Ranking minibinder variants against a bacterial HotDog domain

The surface this binder covers combines a beta strand, a neighbouring helix and the loops around them. It belongs to a bacterial acyl-CoA thioesterase-like N-terminal HotDog domain-containing protein. The 70-residue minibinder pairs its first strand with the target's strand and lays its helix alongside.

Target sequence: MEPRPPIRLAELLREVRQSGDYRRLTEAIPYARFLGLHIEPQGGEVLCRMEYSPRILGHRALHGGTVGALMESAAIFELLRQPATEHVPKVISVTVDFLRSGKLQDTYAQARIVRHGRRVATVRVEAWQEDRARPIASAHVLLLLSTSTQAGRE

Starting binder: HPPGEPLLTIHVVIREEDGRLVADVTQTMPADYEDEEYARRAAEIMARAPLIFAGELDAPIEITLEYRVN

Structure prediction before any mutation:
Amino acid sequence: MEPRPPIRLAELLREVRQSGDYRRLTEAIPYARFLGLHIEPQGGEVLCRMEYSPRILGHRALHGGTVGALMESAAIFELLRQPATEHVPKVISVTVDFLRSGKLQDTYAQARIVRHGRRVATVRVEAWQEDRARPIASAHVLLLLSTSTQAGRE
Amino acid sequence: HPPGEPLLTIHVVIREEDGRLVADVTQTMPADYEDEEYARRAAEIMARAPLIFAGELDAPIEITLEYRVN
């Protein structure tokens, strides 16, 4: 396997939007690969699956913490799918309610944009394992869509 | 545990102080919750994940942690 130079997120996003293949986001981002994240289109919806791996749990990552990371990532991915999102959103705050203990198996999350303002977005996320009607966690994420800094087209 | 009641709630706010990033974390748990180290590590993962994912911040983030009992 040959090493590759790091891909800037802005450049990746441009390519993904042109191709329409949003599954590339997880493949190109080392943190998403570490967590075992896969974007899975299903009809008119998109789900984010966190592949169970003993490496994640045995690498001192707590199960609850990785579920939280999955849900934060799902919120960011959902905003990046929106054509109006020109820059990577920055998390302002996140609240996670852990409702049930997770099992050692794959975990799914789906994000729903509640409000997409000009500068700030609010996203709700649910995570589940075997039963979508019985989530193991739910989250509310507030994200900054743009900034007054010099970062280009933000 | 009552249905619909969280087992644990973690709230993270990311702010800037003196040019450094700080994550203020509040953990709300039932009085009989015993695994504070587990909860602390979960909070640390959650505070760092969005910054690492975004690729805009590679500096350490300072984490402050507050516990609350239901």
């Amino acid at each position: 396997m040959e090493p590759r130079p790091p891909i800037r997120l802005a450049e990746l996003l441009r390519e993904v939007r042109q191709s329409g293949d949003y599954r590339r986001l997880t493949e190109a981002i080392p943190y998403a690969r570490f967590l075992g994240l896969h974007i899975e289109p299903q009809g008119g919806e998109v789900l984010c699956r966190m592949e169970y791996s003993p490496r994640i749990l045995g690498h001192r990552a707590l199960h609850g913490g990785t579920v939280g990371a999955l849900m934060e990532s799902a919120a960011i991915f959902e905003l990046l799918r929106q054509p109006a999102t020109e820059h990577v959103p920055k998390v302002i705050s996140v609240t996670v309610d852990f409702l049930r203990s997770g099992k050692l198996q794959d975990t799914y999350a789906q994000a729903r944009i509640v409000r997409h303002g000009r500068r700030v977005a609010t996203v709700r996320v649910e995570a589940w394992q075997e039963d979508r009607a019985r989530p193991i966690a739910s989250a509310h994420v507030l994200l900054l869509l743009s900034t007054s800094t010099q970062a280009g087209r933000e | 545990h009552p249905p619909g009641e969280p087992l644990l709630t973690i709230h993270v706010v990311i702010r800037e102080e003196d040019g450094r990033l700080v994550a203020d974390v509040t953990q709300t748990m039932p009085a009989d919750y015993e695994d504070e180290e587990y909860a602390r590590r979960a909070a640390e993962i959650m505070a760092r994940a969005p910054l690492i994912f975004a690729g805009e911040l590679d500096a350490p983030i300072e984490i402050t942690l507050e516990y609350r009992v239901n």

All structures and binding outcomes here are computed, and none has been checked by experiment. Mutations are always in the binder, and each variant is built from and compared with the incumbent, the best design so far.

1. Binder Met46, on the helix, rests against target Gly68, Val96 and Phe98. Is binding to the target worse or better with M46I? Prediction: better, and this variant becomes the incumbent. Ile46 keeps the same partners, while binder Phe53 trades target Phe77 for Ala32, and binder Glu56 gains contact with target Pro30 and a hydrogen bond to the Tyr31 backbone. The shorter, branched side chain may seat the helix more snugly.

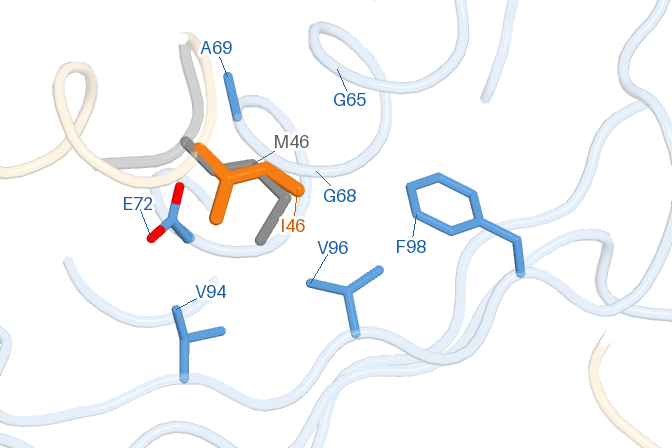
M46I near target Gly68, Val96 and Phe98, with the old side chain gray, the new one orange and target residues blue. In every panel, a dashed line is a polar contact in that particular model; the text goes by what most predictions agree on, which may be fewer bonds.

2. Binder Ile46 meets target Gly68, Val96 and Phe98; Phe53, further along the helix, touches target Ile29, Tyr31, Ala32 and Ser73; and loop residue Asp58 touches target Val88. Which word fits binding with I46H, F53N and D58I: stronger or weaker? Prediction: much weaker. His46 and Asn53 hydrogen-bond to target Glu72 and Ser73 respectively, and Ile58 finds no lasting partner. The new bonds probably cannot repay the lost nonpolar contact.

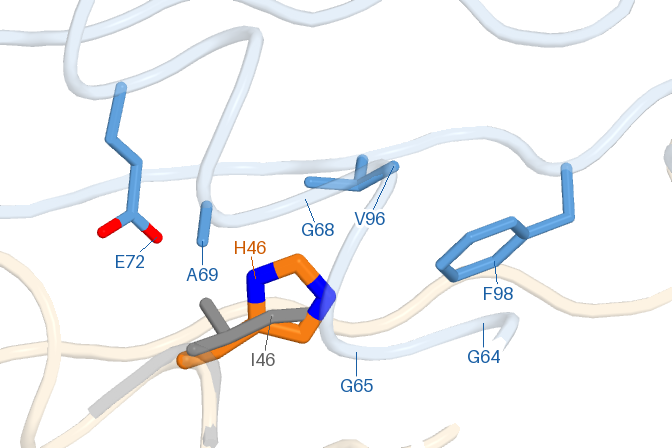
I46H beside target Gly68, Glu72, Val96 and Phe98.

3. Binder helix residue Ile45 touches target Leu62 and Gly65, Phe53 lies against the target's Ile29 loop, and loop residue Leu57 meets target Ile29 and Val88. If we introduce I45F, F53Y and L57P, should we expect improvement? Prediction: no, expect a large decline. The binder shifts, with Phe45 against target His63, Gly65 and Thr66, Tyr53 over by target Val88 to Val91, and Pro57 disengaged. The larger side chains may not fit the original placement.

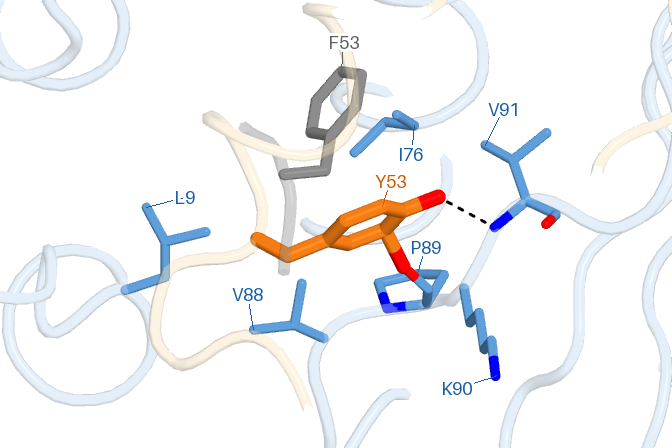
F53Y near target Ile76 and Val88 to Val91, with the old binder overlaid on the new pose.

4. Binder strand residue Leu8 both leans on target Phe98 and bonds to its backbone. In the binder's loop, Glu56 touches target Ile29, Pro30 and Tyr31, and Leu57 touches target Ile29 and Val88. Should L8S, E56Q and L57S go into affinity maturation? Prediction: no, they seem to undermine binding. Ser8 keeps only the backbone bond, and both loop residues let go. Serine is probably too small and polar to replace these leucines, though E56Q may share the blame.

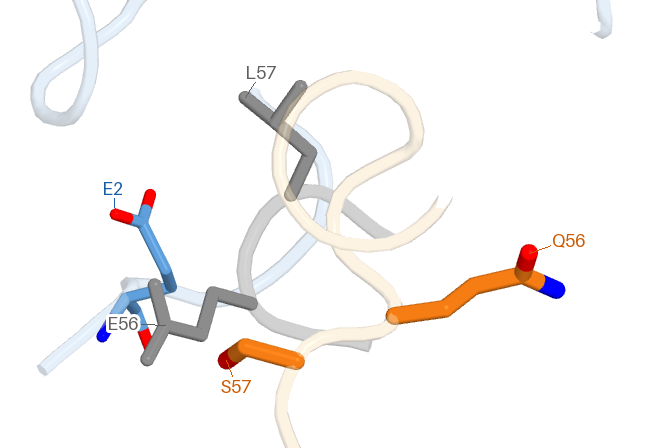
L57S and E56Q with target Glu2, the old binder overlaid on the new pose.

5. Binder Leu8 and Val12 pair with target Phe98 and Val94 along the strand, and helix residue Ala54 grazes target Val88. Is the L8D, V12Y and A54Y variant likely to gain or lose affinity? Prediction: likely to lose a great deal. The strand pairing survives and Tyr54 leans on target Val88, but the binder shifts and its Ile46 loses target Val96. A charge beside an aromatic ring, or crowding by the tyrosines, could be responsible.

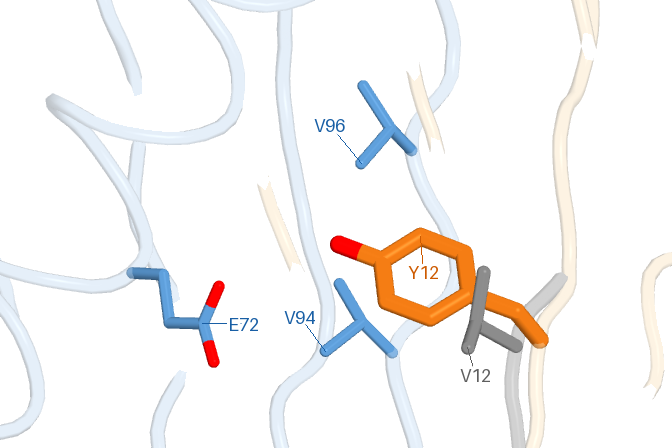
V12Y beside target Glu72, Val94 and Val96.

6. Binder Ile45 sits against target Leu62 and Gly65, while binder Glu56 and Leu57 both reach the target's Ile29 loop. Compared with the incumbent, has binding improved with I45L, E56D and L57P? Prediction: no, it has declined. Leu45 retains only target Gly65, Asp56 and Pro57 hold no lasting contact, and binder Phe53 loses target Tyr31 and Ala32. A looser grip at the end of the helix is a plausible cause.

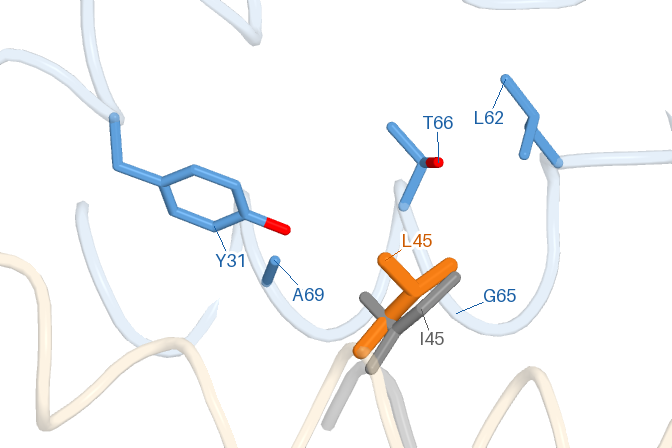
I45L among target Tyr31, Leu62, Gly65 and Thr66.

7. On the binder's strand, Leu7 touches target Leu99 and Arg100, and Ile14 bonds to the backbone of target Ile92. Binder Glu56 hydrogen-bonds to the backbone of target Tyr31. Is binding worse or better with L7F, I14K and E56Y? Prediction: worse. Phe7 adds contact with target Phe98 and Lys14 forms a salt bridge with target Glu72, but binder Tyr56 and Leu57 come away. The loop's losses, or the cost of partly burying lysine, may outweigh those gains.

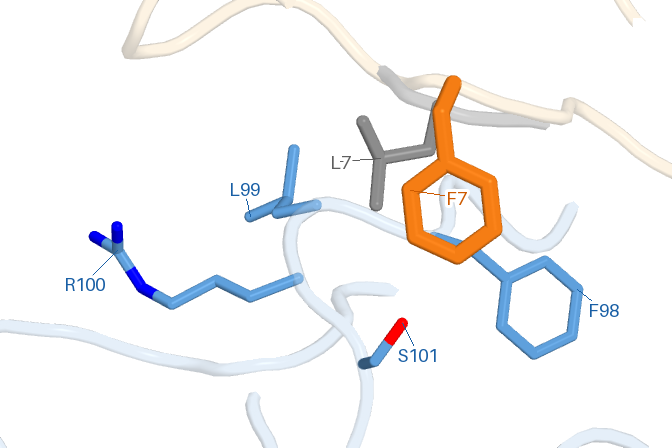
L7F beside target Phe98, Leu99 and Arg100.

8. Binder Thr9 hydrogen-bonds across the paired strands to target Asp97. Does T9Y make binding stronger or weaker? Prediction: weaker. Tyr9 lies against target Thr95, the hydrogen bond disappears, and binder Pro6 loses target Asp97 and Leu99. As the only mutation, it suggests that a short side chain places its hydroxyl where the aspartate can use it, while tyrosine holds it too far out.

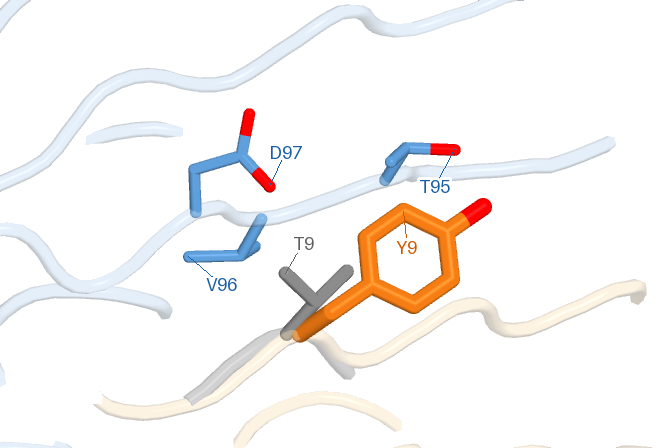
T9Y across from target Thr95, Val96 and Asp97.

9. Binder Phe53 nestles among target Ile29, Tyr31, Ala32 and Ser73. If we introduce F53M, should we expect the binder to improve? Prediction: no, expect no meaningful change, so the incumbent keeps phenylalanine. Met53 touches target Ile29 and Phe77. This largely nonpolar patch appears to accept a flexible hydrophobic chain about as readily as a ring.

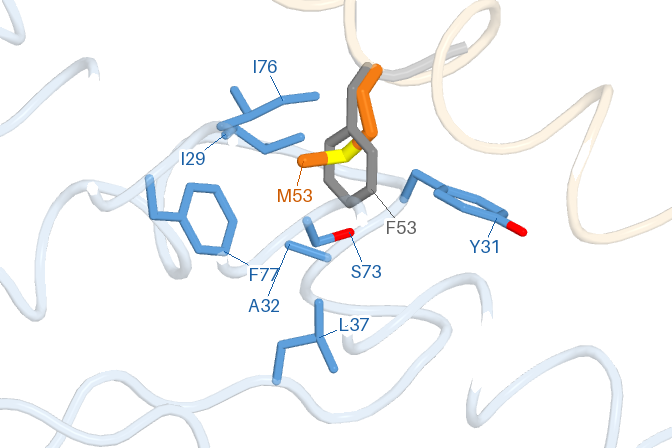
F53M among target Ile29, Tyr31, Ile76 and Phe77.

10. Binder Leu65 lies on the third strand and has no regular partner on the target. Should L65I go into affinity maturation? Prediction: optional, as binding seems unaffected, and it is not carried forward. Ile65 also stays clear of the target, which probably explains why exchanging such similar side chains matters so little.

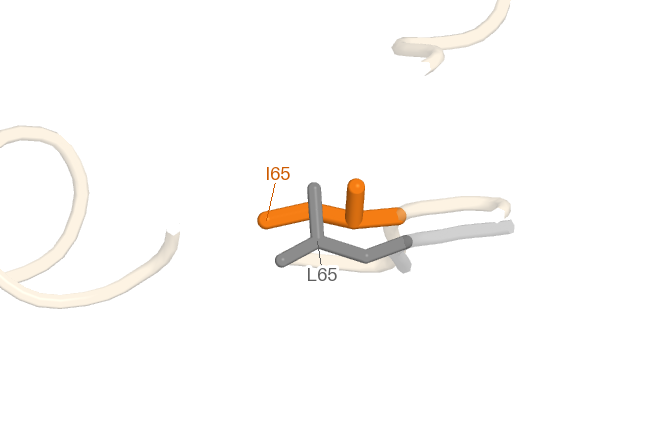
L65I, with no target residue near enough to draw.

11. Binder Leu7 and Val12 make backbone hydrogen bonds to target Phe98 and Val94, and binder Asp58 touches target Val88. Is affinity likely to rise or fall with L7D, V12F and D58M? Prediction: likely to fall. The binder adopts a different pose, in which Asp7 and Phe12 leave the target and Met58 meets target Lys90. Added charge and bulk may upset the strand pairing, but their effects cannot be separated.

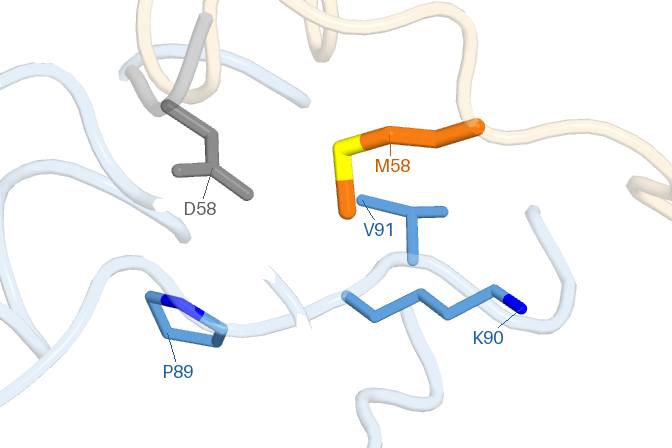
D58M near target Pro89, Lys90 and Val91, with the old binder overlaid on the new pose.

12. Binder Ile46 spans the gap from target Gly68 to Val96 and Phe98. Does I46N bind better than the incumbent? Prediction: no, binding declines. Asn46 keeps target Gly68 and hydrogen-bonds to the Ala69 backbone, but no longer reaches Val96 or Phe98. This single change suggests that nonpolar contact with the target's strand is worth more here than a polar bond.

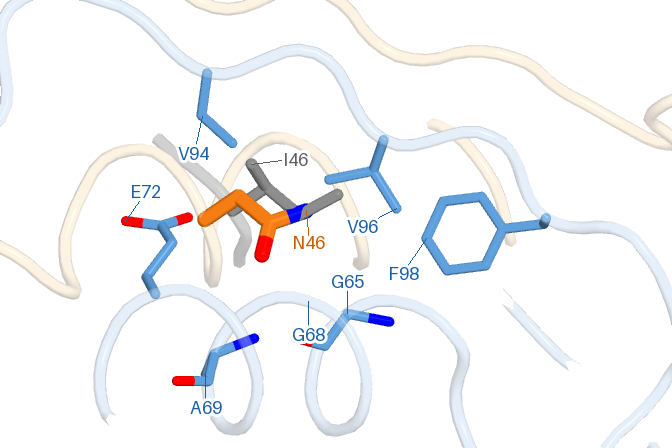
I46N near target Gly68, Ala69, Val96 and Phe98.

13. Binder Gln27, on the second strand, has no lasting target contact; Phe53 touches target Ile29, Tyr31, Ala32 and Ser73; and Leu57 meets target Ile29 and Val88. Is binding worse or better with Q27I, F53M and L57P? Prediction: better, and all three join M46I in the new incumbent. Met53 touches target Ile29, Pro30, Tyr31 and Ile76, while Ile27 and Pro57 stay off the target. Binder Ile14, Ile46 and Ile52 gain contact with target Ile92, Gly65 and Pro30 respectively, though other contacts lapse. The combination may resettle the helix, but no mutation earns the credit alone: F53M by itself is neutral, and L57P also appears in losing variants.

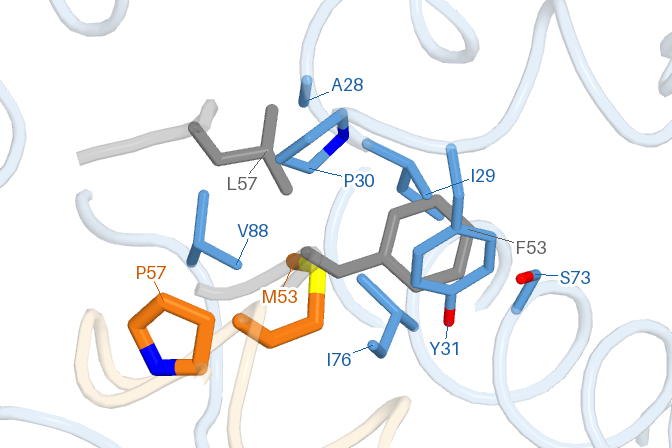
F53M and L57P near target Ile29, Pro30, Tyr31, Ile76 and Val88.

14. Binder strand residue His11 hydrogen-bonds to target Thr95, loop residue Asp35 forms a salt bridge with target Arg60, and Ile46 touches target Gly65, Gly68, Val96 and Phe98. Is binding stronger or weaker with H11N, D35G and I46T? Prediction: weaker. Asn11 preserves the hydrogen bond, but Gly35 loses the salt bridge and Thr46 only skims the target. Either loss could account for the decline.

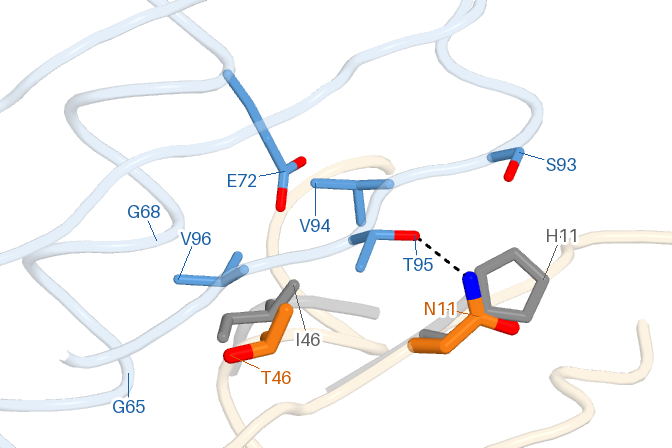
I46T and H11N near target Gly65, Glu72, Val94, Thr95 and Val96.

15. Binder Val12 and Ile14 pair with target Val94 and Ile92, and helix residue Pro50 touches target Val91. Should we expect improvement from V12I, I14V and P50A? Prediction: no, expect about the same binding, and the incumbent stays. The strand's backbone bonds persist, and Ala50 keeps target Val91 while its backbone bonds to target Glu72. These positions seem to tolerate modest nonpolar exchanges.

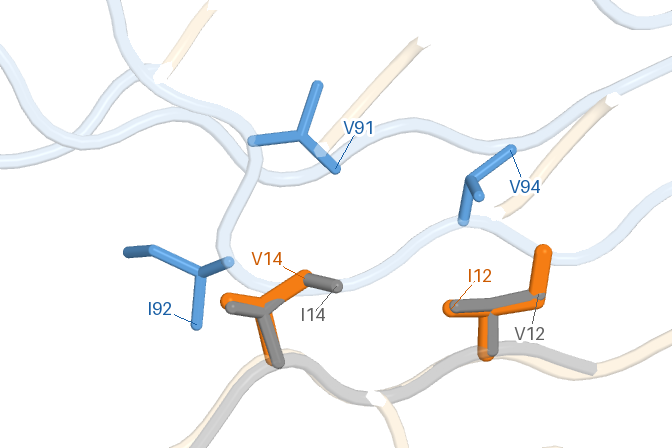
V12I and I14V beside target Val91, Ile92 and Val94.

16. Binder Leu7 lies along target Leu99 and Arg100, Val12 against target Val94, and Pro50 against target Val91. Should L7H, V12K and P50I go into affinity maturation? Prediction: no, they seem to undermine binding severely. Those contacts remain, and Lys12 even forms a salt bridge with target Glu72, but binder Ile14, Ile46 and Met53 each lose some packing. Buried charge or crowding may contribute, although the contacts do not explain so large a drop.

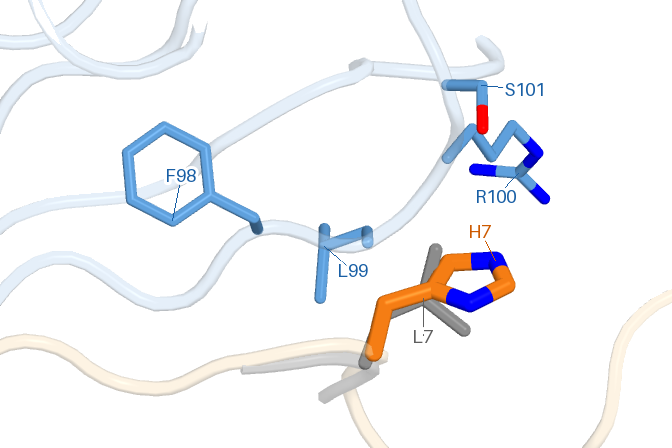
L7H beside target Phe98, Leu99 and Arg100.

17. Binder Ile46 fills the space bounded by target Gly65, Gly68, Val96 and Phe98, with Glu72 nearby. Is I46K likely to gain or lose affinity? Prediction: likely to lose heavily. Lys46 forms a salt bridge with target Glu72 but gives up Gly65 and Phe98, and binder Tyr38 loses its hydrogen bond to target Gly64. Stripping water from a charge in this nonpolar space probably costs more than the salt bridge returns.

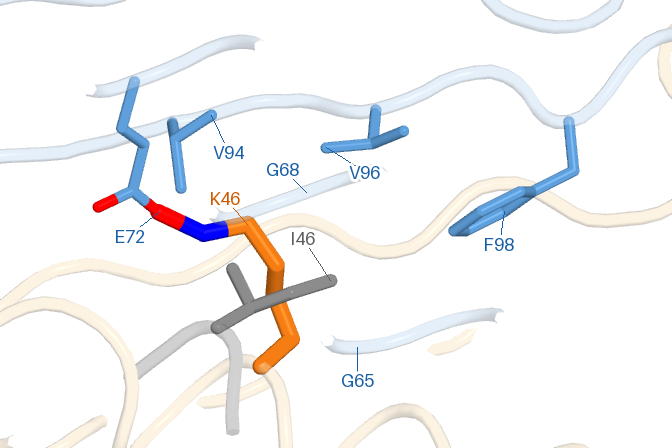
I46K among target Gly68, Glu72, Val94 and Val96.

18. Binder Arg41 sits on the helix without consistently touching the target. Compared with the incumbent, has binding improved with R41S? Prediction: no, it is on a par, and arginine stays. Ser41 has no regular partner either, so the interface appears to depend little on length or charge at this position.

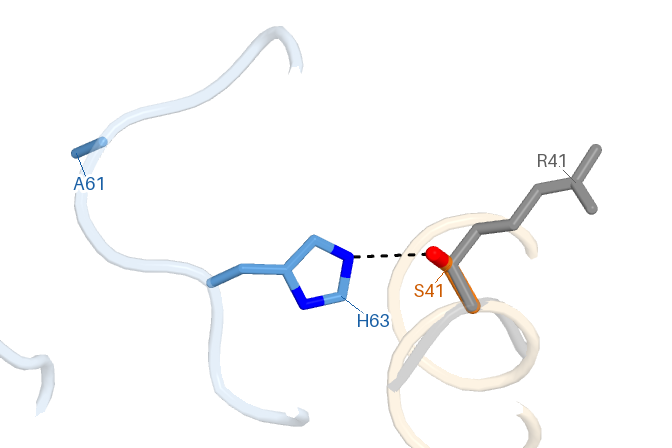
R41S near target Ala61 and His63.

19. On the binder's helix, Ala49 touches target Tyr31, Met53 covers target Ile29, Pro30, Tyr31 and Ile76, and Ala54 grazes target Lys90. Is binding worse or better with A49G, M53G and A54T? Prediction: worse. Thr54 settles against target Lys90, but both glycines make only glancing contact. Removing their side chains probably leaves the nonpolar patch uncovered, and glycine may also loosen the helix.

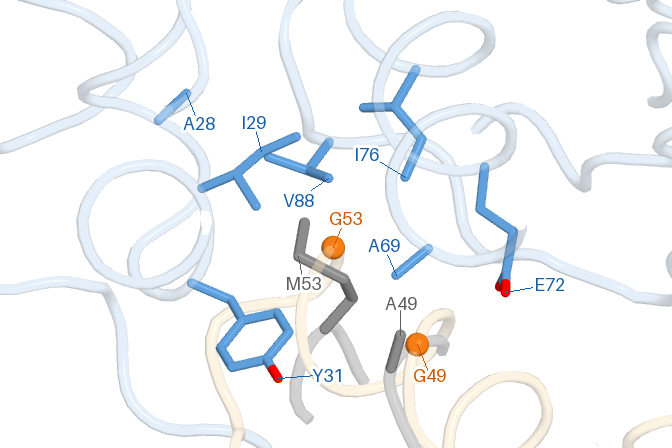
M53G and A49G near target Ile29, Tyr31, Glu72 and Ile76.

The best design overall is variant 13, which carries Q27I, M46I, F53M and L57P. Its interface is modelled with confidence, and its predicted binding is far better than that of the start.

Final binder: HPPGEPLLTIHVVIREEDGRLVADVTITMPADYEDEEYARRAAEIIARAPLIMAGEPDAPIEITLEYRVN

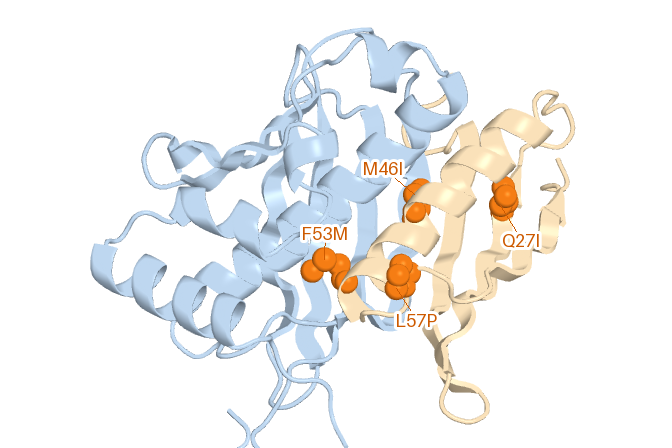
The final complex, with the target pale blue, the binder pale orange and side chains that differ from the start as orange spheres.

What does this target want from a binder? The predictions favor a strand, binder Leu7 to Ile14, paired through its backbone with target Ile92 to Phe98. The best design has aliphatic side chains at binder positions 7, 8, 10, 12 and 14, with some latitude in size at 12 and 14. Between them, binder Thr9 and His11 offer hydrogen bonds to target Asp97 and Thr95.

On the binder's helix, the clearest predicted preference is isoleucine at 46, facing target Gly68, Val96 and Phe98. Binder position 53 suits a sizeable hydrophobic residue, methionine or phenylalanine, against the target's Ile29 loop, with binder Ala49 and Ile52 covering target Tyr31. The best design also keeps binder Asp35 paired with target Arg60 and binder Tyr38 bonded to target Gly64, though neither is tested alone.

The predictions argue against polar or charged residues at binder position 46 and against tyrosine at 9. Less directly, since the evidence comes from combined mutations, they disfavor charges or bulky rings at the strand's aliphatic positions and glycines in the helix. Above all, they favor preserving nonpolar contact over reaching for target Glu72 with a lysine: every variant that forms that salt bridge is predicted to bind less well.